Minibinder substitutions against TsaB

Target, the Actinomycetes tRNA threonylcarbamoyltransferase dimerization subunit TsaB: MLVLALDTATPDLIVGLVRVPADTATGTVIAQRIFTDSRQHNELLTPTVVEILEESGQKFADVDRIVVGCGPGPFTGLRVGMVTAAAFGDALGIPVHGVCTHDAIAAQLGGQALVATDARRKEICWSLYSKGVRTMGPSIVSPTELSIPSRISTVSIPEKLGQLLPESVADVPQVHMHPLPEFLVAVADFSETPEPLEPLYLRRPDAKEPEPKPRSSAIPEVEL

Starting design, a 64-residue minibinder: MTYKELAEEVIRKQQKRLGMEEGFDPSELVKAMVKLFGESEDKVLEALKKNPEFQKLKKEYMSR

Predicted starting complex, target first:
Amino acid sequence: MLVLALDTATPDLIVGLVRVPADTATGTVIAQRIFTDSRQHNELLTPTVVEILEESGQKFADVDRIVVGCGPGPFTGLRVGMVTAAAFGDALGIPVHGVCTHDAIAAQLGGQALVATDARRKEICWSLYSKGVRTMGPSIVSPTELSIPSRISTVSIPEKLGQLLPESVADVPQVHMHPLPEFLVAVADFSETPEPLEPLYLRRPDAKEPEPKPRSSAIPEVEL
Amino acid sequence: MTYKELAEEVIRKQQKRLGMEEGFDPSELVKAMVKLFGESEDKVLEALKKNPEFQKLKKEYMSR
């Protein structure tokens, strides 16, 4: 079984092709691309899908399922992956499985874990896990105001945001895990018909975007 | 109907279903969908035959 795995819920772009044998619980990545802090999901996602298909000697029609991260994350990022996955699935007549982006990160961690991702506007989306099972969240907060009710052994968080966490978790080891393609696939349930895709918002879509480039030249052109 | 027009309609359908109609520039996705249609025409036509929206669009396309 060939699975296309996507996640655009974080600033990082995650794209992969994963082969899942019918008689095993584990998949093997045959091609992937991870673009850290790209913020160009709309421009990069589909050219990247085409590239990894060609690199692997595969065609769109060879894909048996799609797995897509549904957040938590900003609407502007989520829509890129989720609309793309849904459109490909509809055109190919194949199942599209939505998964929680934090679950795919937590699957790489053990014990008592905090998973935090960039929610933009100097906030984080966070969830708590015990042995891979989500026990709290996802929730949104300023990193300096994070308060959690239990001891944790590991944090997954982008480095710059991790520096802002309160002293109560400062001694806990920090890593920056991505929702890697094989872990997106690992947390999907292929034994069931997928539920309709639903985005996991922690902040309602905002039609009024912040100014995209405050550094744009004062007068980019003479008259217009 | 061209592959570009079919791609735009499939994308618009999914945007509406997801409540994600706003602010998305579909240009790169349309290009990828056009490539998908050209490489996988038989599979795409079989998948879309089960879609009522596609059956309506197919009739309009074939009537030309």
């Amino acid at each position: 079984m060939l699975v296309l795995a996507l996640d655009t819920a974080t600033p990082d772009l995650i794209v992969g092709l994963v082969r899942v044998p019918a008689d095993t619980a584990t998949g093997t990545v045959i091609a992937q691309r991870i673009f850290t802090d790209s913020r160009q999901h709309n421009e990069l996602l589909t050219p990247t899908v085409v590239e990894i298909l060609e690199e692997s000697g595969q065609k769109f029609a060879d894909v048996d399922r799609i797995v897509v991260g549904c957040g938590p994350g900003p609407f502007t990022g989520l829509r890129v992956g989720m609309v793309t996955a849904a459109a490909f699935g509809d055109a190919l007549g194949i199942p599209v499985h939505g998964v929680c982006t934090h679950d795919a990160i937590a699957a790489q961690l053990g014990g008592q874990a905090l998973v935090a991702t960039d929610a933009r506007r100097k906030e984080i989306c966070w969830s708590l896990y015990s042995k891979g099972v989500r026990t709290m969240g996802p929730s949104i907060v300023s990193p300096t105001e994070l308060s959690i009710p239990s001891r944790i052994s590991t944090v997954s968080i982008p480095e710059k945001l991790g520096q802002l966490l309160p002293e109560s978790v400062a001694d806990v080891p920090q890593v920056h895990m991505h929702p890697l393609p094989e872990f997106l696939v690992a947390v999907a349930d292929f034994s069931e018909t997928p539920e309709p895709l639903e985005p996991l918002y922690l902040r309602r879509p905002d039609a009024k975007e912040p100014e995209p480039k405050p550094r744009s030249s004062a007068i980019p052109e003479v008259e217009l | 109907m061209t592959y570009k027009e079919l791609a735009e309609e499939v994308i618009r359908k999914q945007q509406k279903r997801l409540g994600m109609e706003e602010g998305f520039d579909p240009s790169e996705l349309v290009k990828a969908m056009v490539k998908l249609f050209g490489e996988s025409e038989d599979k795409v036509l079989e998948a879309l035959k089960k879609n009522p929206e596609f059956q309506k669009l197919k009739k309009e396309y074939m009537s030309r």

The site centered on a largely hydrophobic helical surface of the target, including M82, V83, A86, A87, F88 and A91, bordered by R79 and D90. A neighboring target helix contributed N42, E43, T46, V50 and E54. The binder covered this surface with its first two helices and the loop between them.

All structures and effects on binding here came from computation and were not measured. Each design made one substitution in the binder, starting from the working design, the best so far.

1. For the G19→W variant, predicted binding was far worse. G19, in the binder's loop after helix 1, had only grazed target F75, and with tryptophan no reliable placement of the binder was found. The turn may need glycine's backbone freedom, or lack room for a large ring.

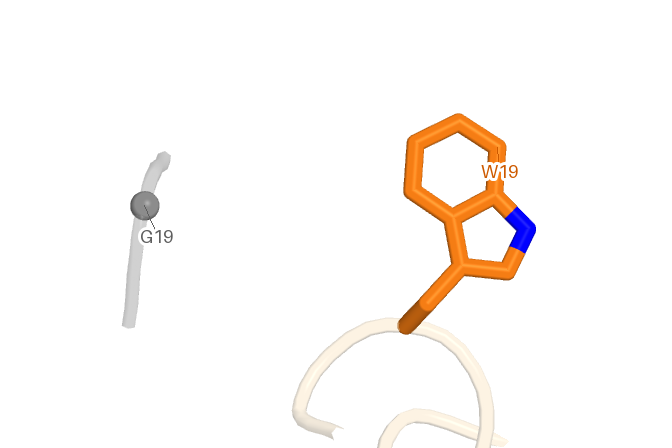
G19→W laid onto the earlier design's pose, with the old side chain gray and the new one orange; target residues, blue in these close-ups, are too distant to appear. In every panel, a dashed line is a polar contact in that particular model; the text follows the consensus of the predictions, so the two can differ.

2. Given Q15→L, the model expected diminished binding. In helix 1, leucine kept glutamine's packing against target V83 and also reached R79. Despite some gains in helix 2, binder M20 lost target L78 and M82, and binder L29 lost V83. The more hydrophobic side chain may have disturbed packing nearby.

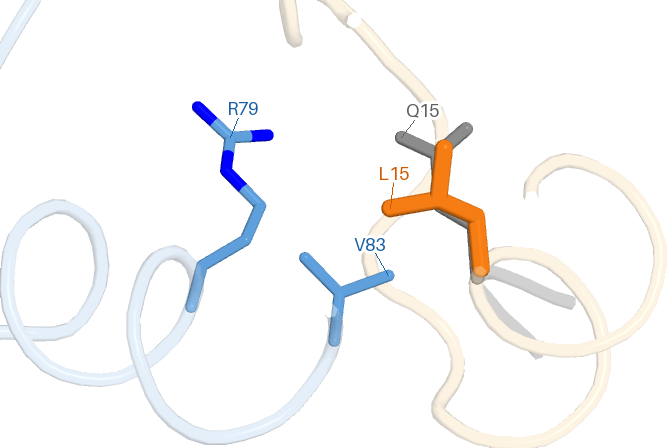
Q15→L with target R79 and V83.

3. The prediction for E39→K was, in a word, worse, and by a wide margin. The helix 2 glutamate had only brushed target K59 and F60, and lysine found no lasting partner. The binder shifted, its E28 and L29 losing target T46. Placing a positive charge near target K59 could explain this.

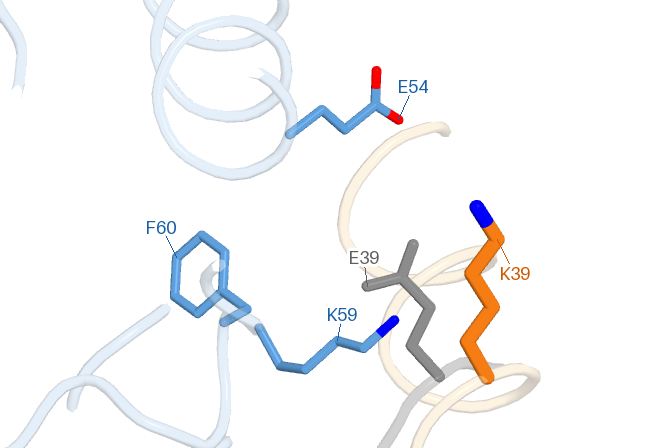
E39→K with target E54, K59 and F60.

4. With E22→N present, the binder's predicted hold on the target stayed about the same. Both residues at this loop position made a backbone hydrogen bond with target R79, which presumably did not need the glutamate's charge.

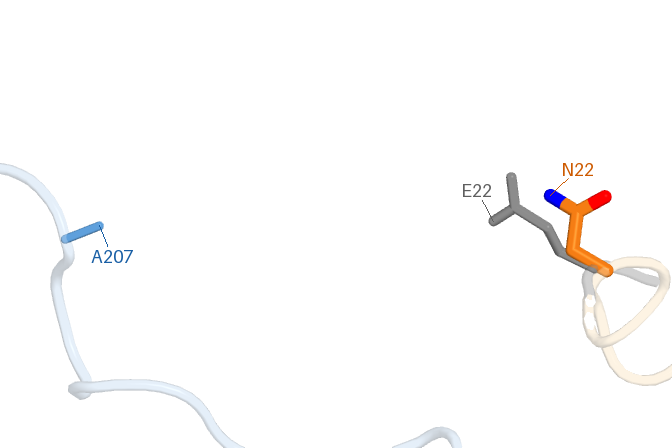
E22→N with target A207.

5. For the Q15→W variant, the modelled interface was far weaker. Tryptophan still lay against target V83, but binder F24 lost target R79, and binder E28 lost E43 and its backbone bond to T46. As with leucine, a hydrophobic replacement seemed to unsettle other contacts, and the bulkier one cost more.

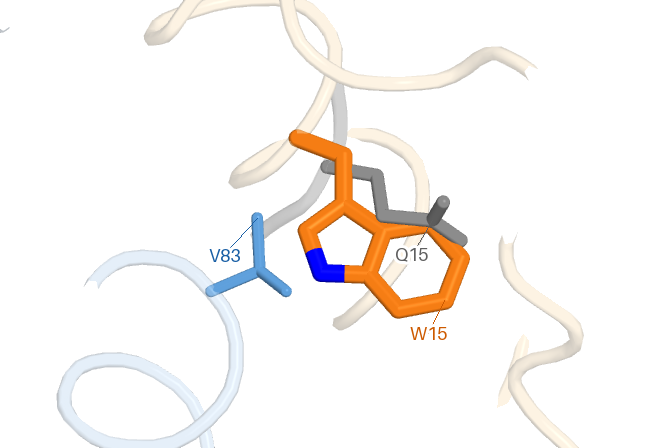
Q15→W with target V83.

6. Given K35→M, expected binding was essentially unaltered. Methionine preserved this helix 2 position's packing on target V50 but gave up the salt bridge to E54. Binder E39 meanwhile gained contacts with target F60 and the A61 backbone. Either the exposed salt bridge was worth little or these gains offset it.

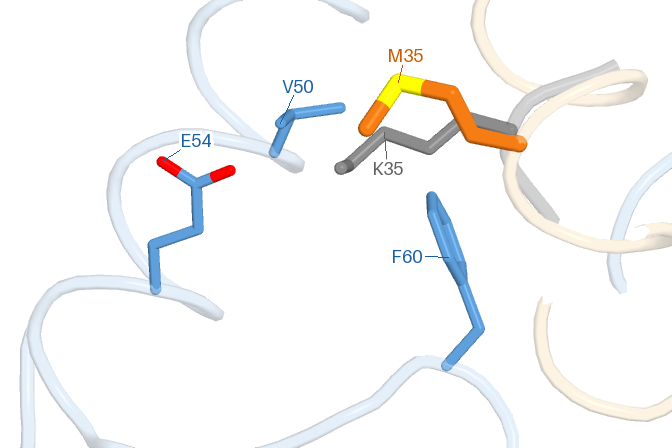
K35→M with target V50, E54 and F60.

7. The computed verdict on L36→Y was worse. Leucine in helix 2 had nestled among target F60, F88, A91 and L92. Tyrosine reached A61 but lost F88, while binder E28 and L29 came away from target T46. The longer, polar-tipped ring probably fitted this hydrophobic pocket poorly and displaced the helix.

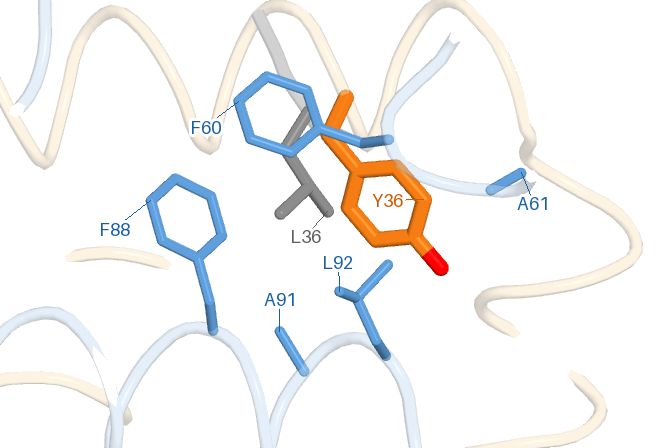
L36→Y with target F60, A61, F88, A91 and L92.

8. With L29→I in place, the predicted grip changed little. Leucine in helix 2 had touched target T46, V83, T84 and F88, whereas isoleucine kept only T84, and binder E28 lost target E43. The thinner contacts did not explain the unchanged result.

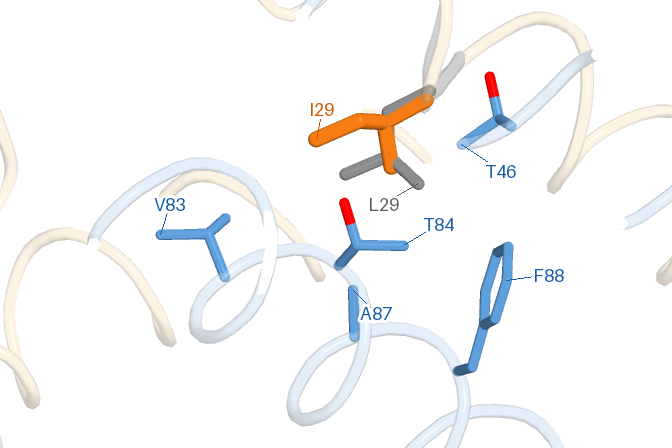
L29→I with target T46, V83, T84, A87 and F88.

9. For the E28→N variant, modelled binding was about the same. Early in helix 2, asparagine retained the packing on target P47 and the backbone bond to T46. It traded packing on E43 for hydrogen bonds to the backbone of target N42 and E43, apparently an even exchange.

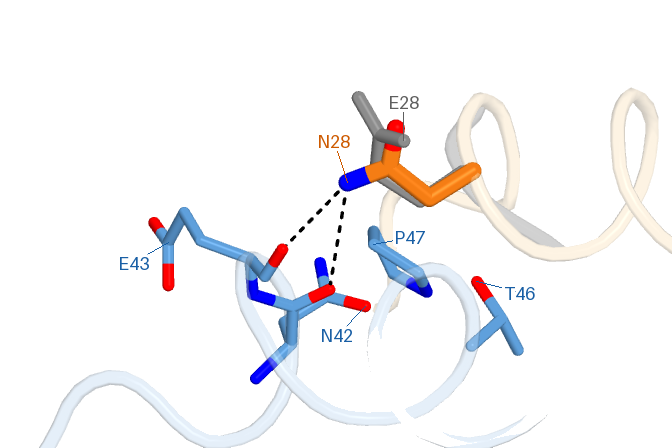
E28→N with target N42, E43, T46 and P47.

10. Given R17→Y, the model expected sharply diminished binding. The helix 1 arginine had lain just within reach of target A86, P196 and L197, and the tyrosine variant had no dependable pose. Such light contacts did not account for the loss, though a rigid ring may fit badly where a flexible, charged chain could adapt.

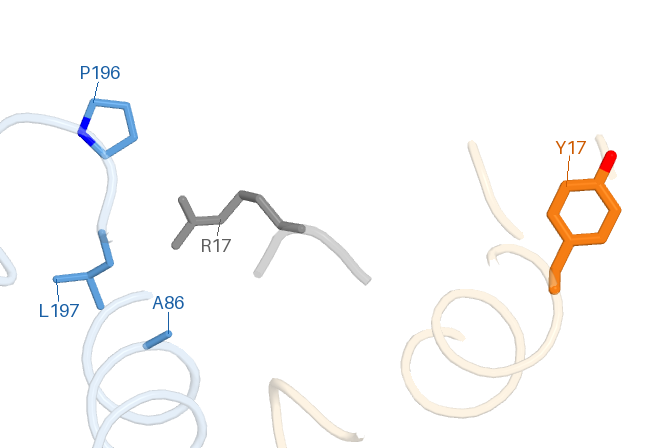
R17→Y laid onto the earlier design's pose, with target A86, P196 and L197.

11. In a word, L48→M was predicted to be neutral. Leucine in helix 3 had skimmed target D90 and A91, and methionine made no consistent contact. Binder K43 picked up target L92 and the V63 backbone without evident benefit. The starting sequence remained the working design.

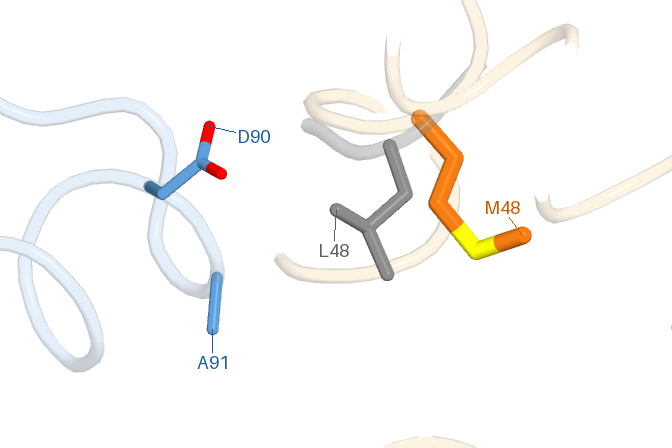
L48→M with target D90 and A91.

12. With Q14→V present, the binder's hold was predicted to tighten. Glutamine in helix 1 had touched target A86 and hydrogen-bonded to D90. Valine gave up that bond but packed across V83, A86 and A87, a patch that plausibly suits a compact hydrophobic group. Target D90 gained a salt bridge with binder R17 and packing from binder F54, although it lost binder V10 and came near the like charge of binder E53. This became the working design.

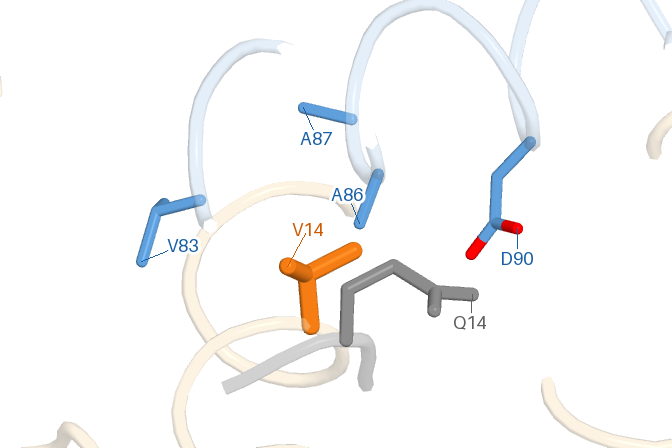
Q14→V with target V83, A86, A87 and D90.

13. For the K13→V variant, predicted binding was far worse, and the binder could not be placed with confidence. K13 had formed a salt bridge with target D90 at the start but had no stable contact in the working design, so lost contacts offered no explanation. Valine's low helix propensity may have mattered, especially beside V14 in helix 1.

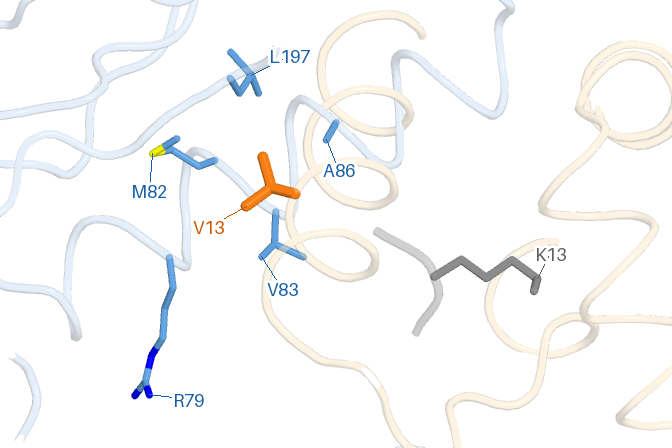
K13→V laid onto the earlier design's pose, with target R79, M82, V83, A86 and L197.

14. Given M33→W, expected binding was reduced. Methionine in helix 2 had packed on target A87 and F88, while tryptophan lay on A87 and A91. Binder F37 gained target F60 and F88, but binder A32 lost F88, and binder K35 lost F60 and its salt bridge to E54. The large ring probably forced a less favorable seating of the helix.

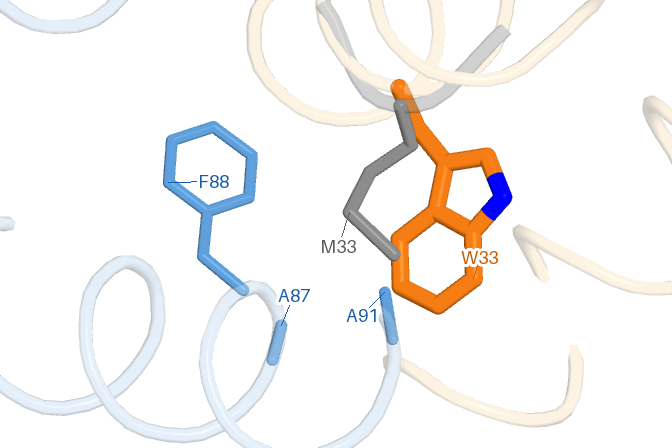
M33→W with target A87, F88 and A91.

15. The prediction for R12→K came out neutral. Neither side chain at this helix 1 position engaged the target steadily, and the positive charge was preserved. Binder K43 gained contact with target L92, to no clear effect.

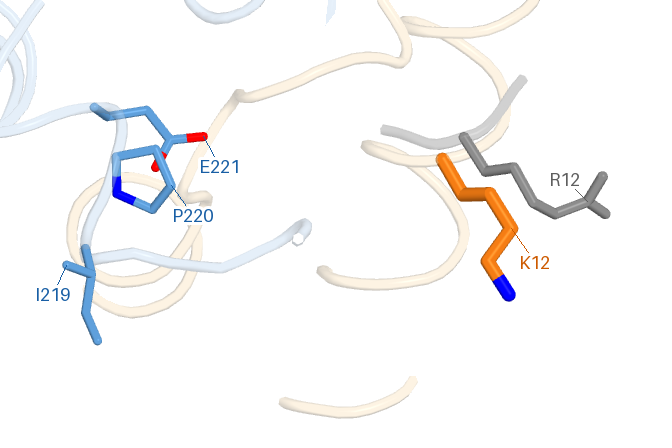
R12→K with target I219, P220 and E221.

16. With K56→E in place, the modelled hold stayed much as it was. This helix 4 position had no persistent target contact before or after, which probably explains why it tolerated a charge reversal.

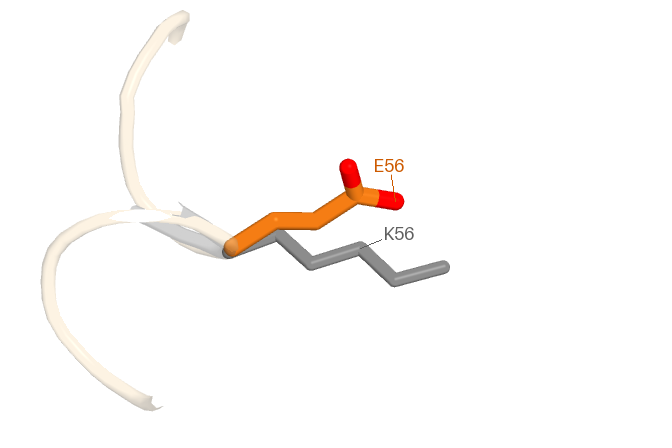
K56→E, with no target residue close enough to be drawn.

17. For the R12→S variant, predicted binding was about the same. Serine, like arginine and lysine, made no regular contact with the target. Neither length nor positive charge appeared necessary here.

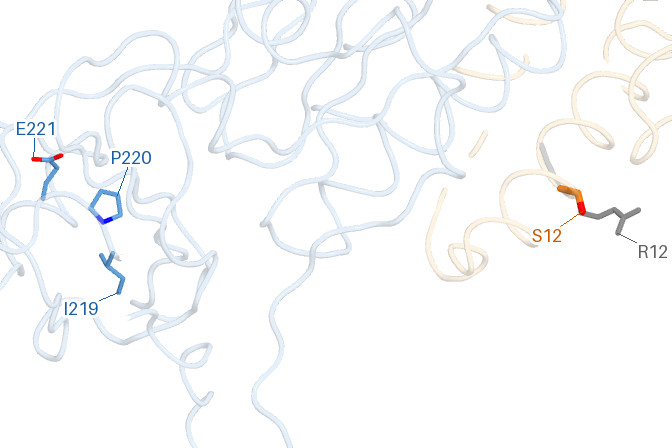
R12→S with target I219, P220 and E221.

18. Given K58→Y, the model expected improved binding. Neither residue at this helix 4 position touched the target consistently. The only new contact, binder K43 against target L92, had also appeared in neutral designs, so the contacts did not explain the gain. An effect on the binder's own fold was possible. The substitution was carried forward.

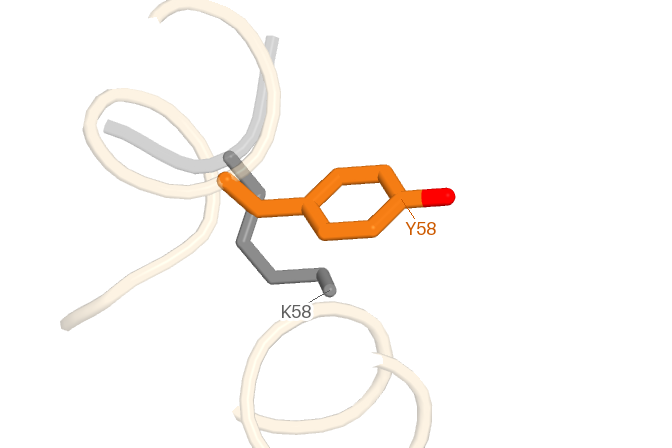
K58→Y, with no target residue close enough to be drawn.

The best design overall combined Q14→V and K58→Y. Its interface was modelled with confidence, and its predicted binding was far better than that of the starting design.

Final sequence: MTYKELAEEVIRKVQKRLGMEEGFDPSELVKAMVKLFGESEDKVLEALKKNPEFQKLYKEYMSR

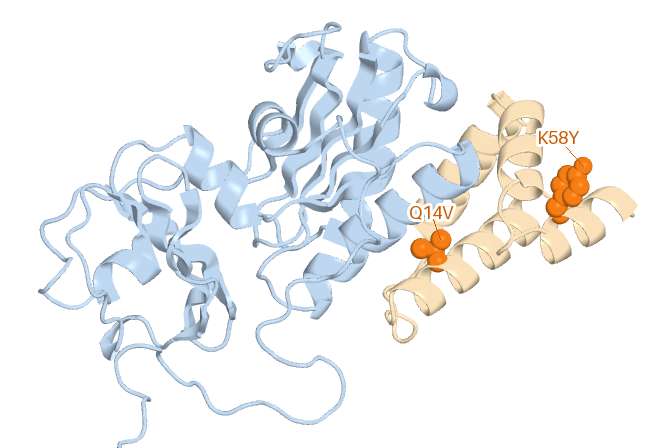
The final complex, with the target pale blue, the binder pale orange and the side chains that differ from the start shown as orange spheres.

The predictions favored a close-fitting hydrophobic face against this target. Binder V14, L18, M20 and F24 surrounded target V83, with position 14 doing better as a compact hydrophobic residue than as glutamine. Binder L29, A32, M33 and L36 covered the area around target F88. Aliphatic side chains suited that stretch: isoleucine was tolerated at 29, but larger aromatics at 33 and 36 were disfavored.

At the rim, the favored design paired binder R17 with target D90 and made backbone hydrogen bonds from binder positions 22, 25 and 28 to target R79, N42 and T46. Asparagine served equally well at 22 and 28, as did methionine at 35. Away from the interface, binder positions 12 and 56 accepted changes of charge, and tyrosine was preferred at 58 for unclear reasons.

The predictions also favored keeping binder K13, Q15, R17, G19 and E39, even where their contacts looked minor. The changes to avoid were valine at 13, leucine or tryptophan at 15, large rings at 17 and 19, and a positive charge at 39 beside target K59.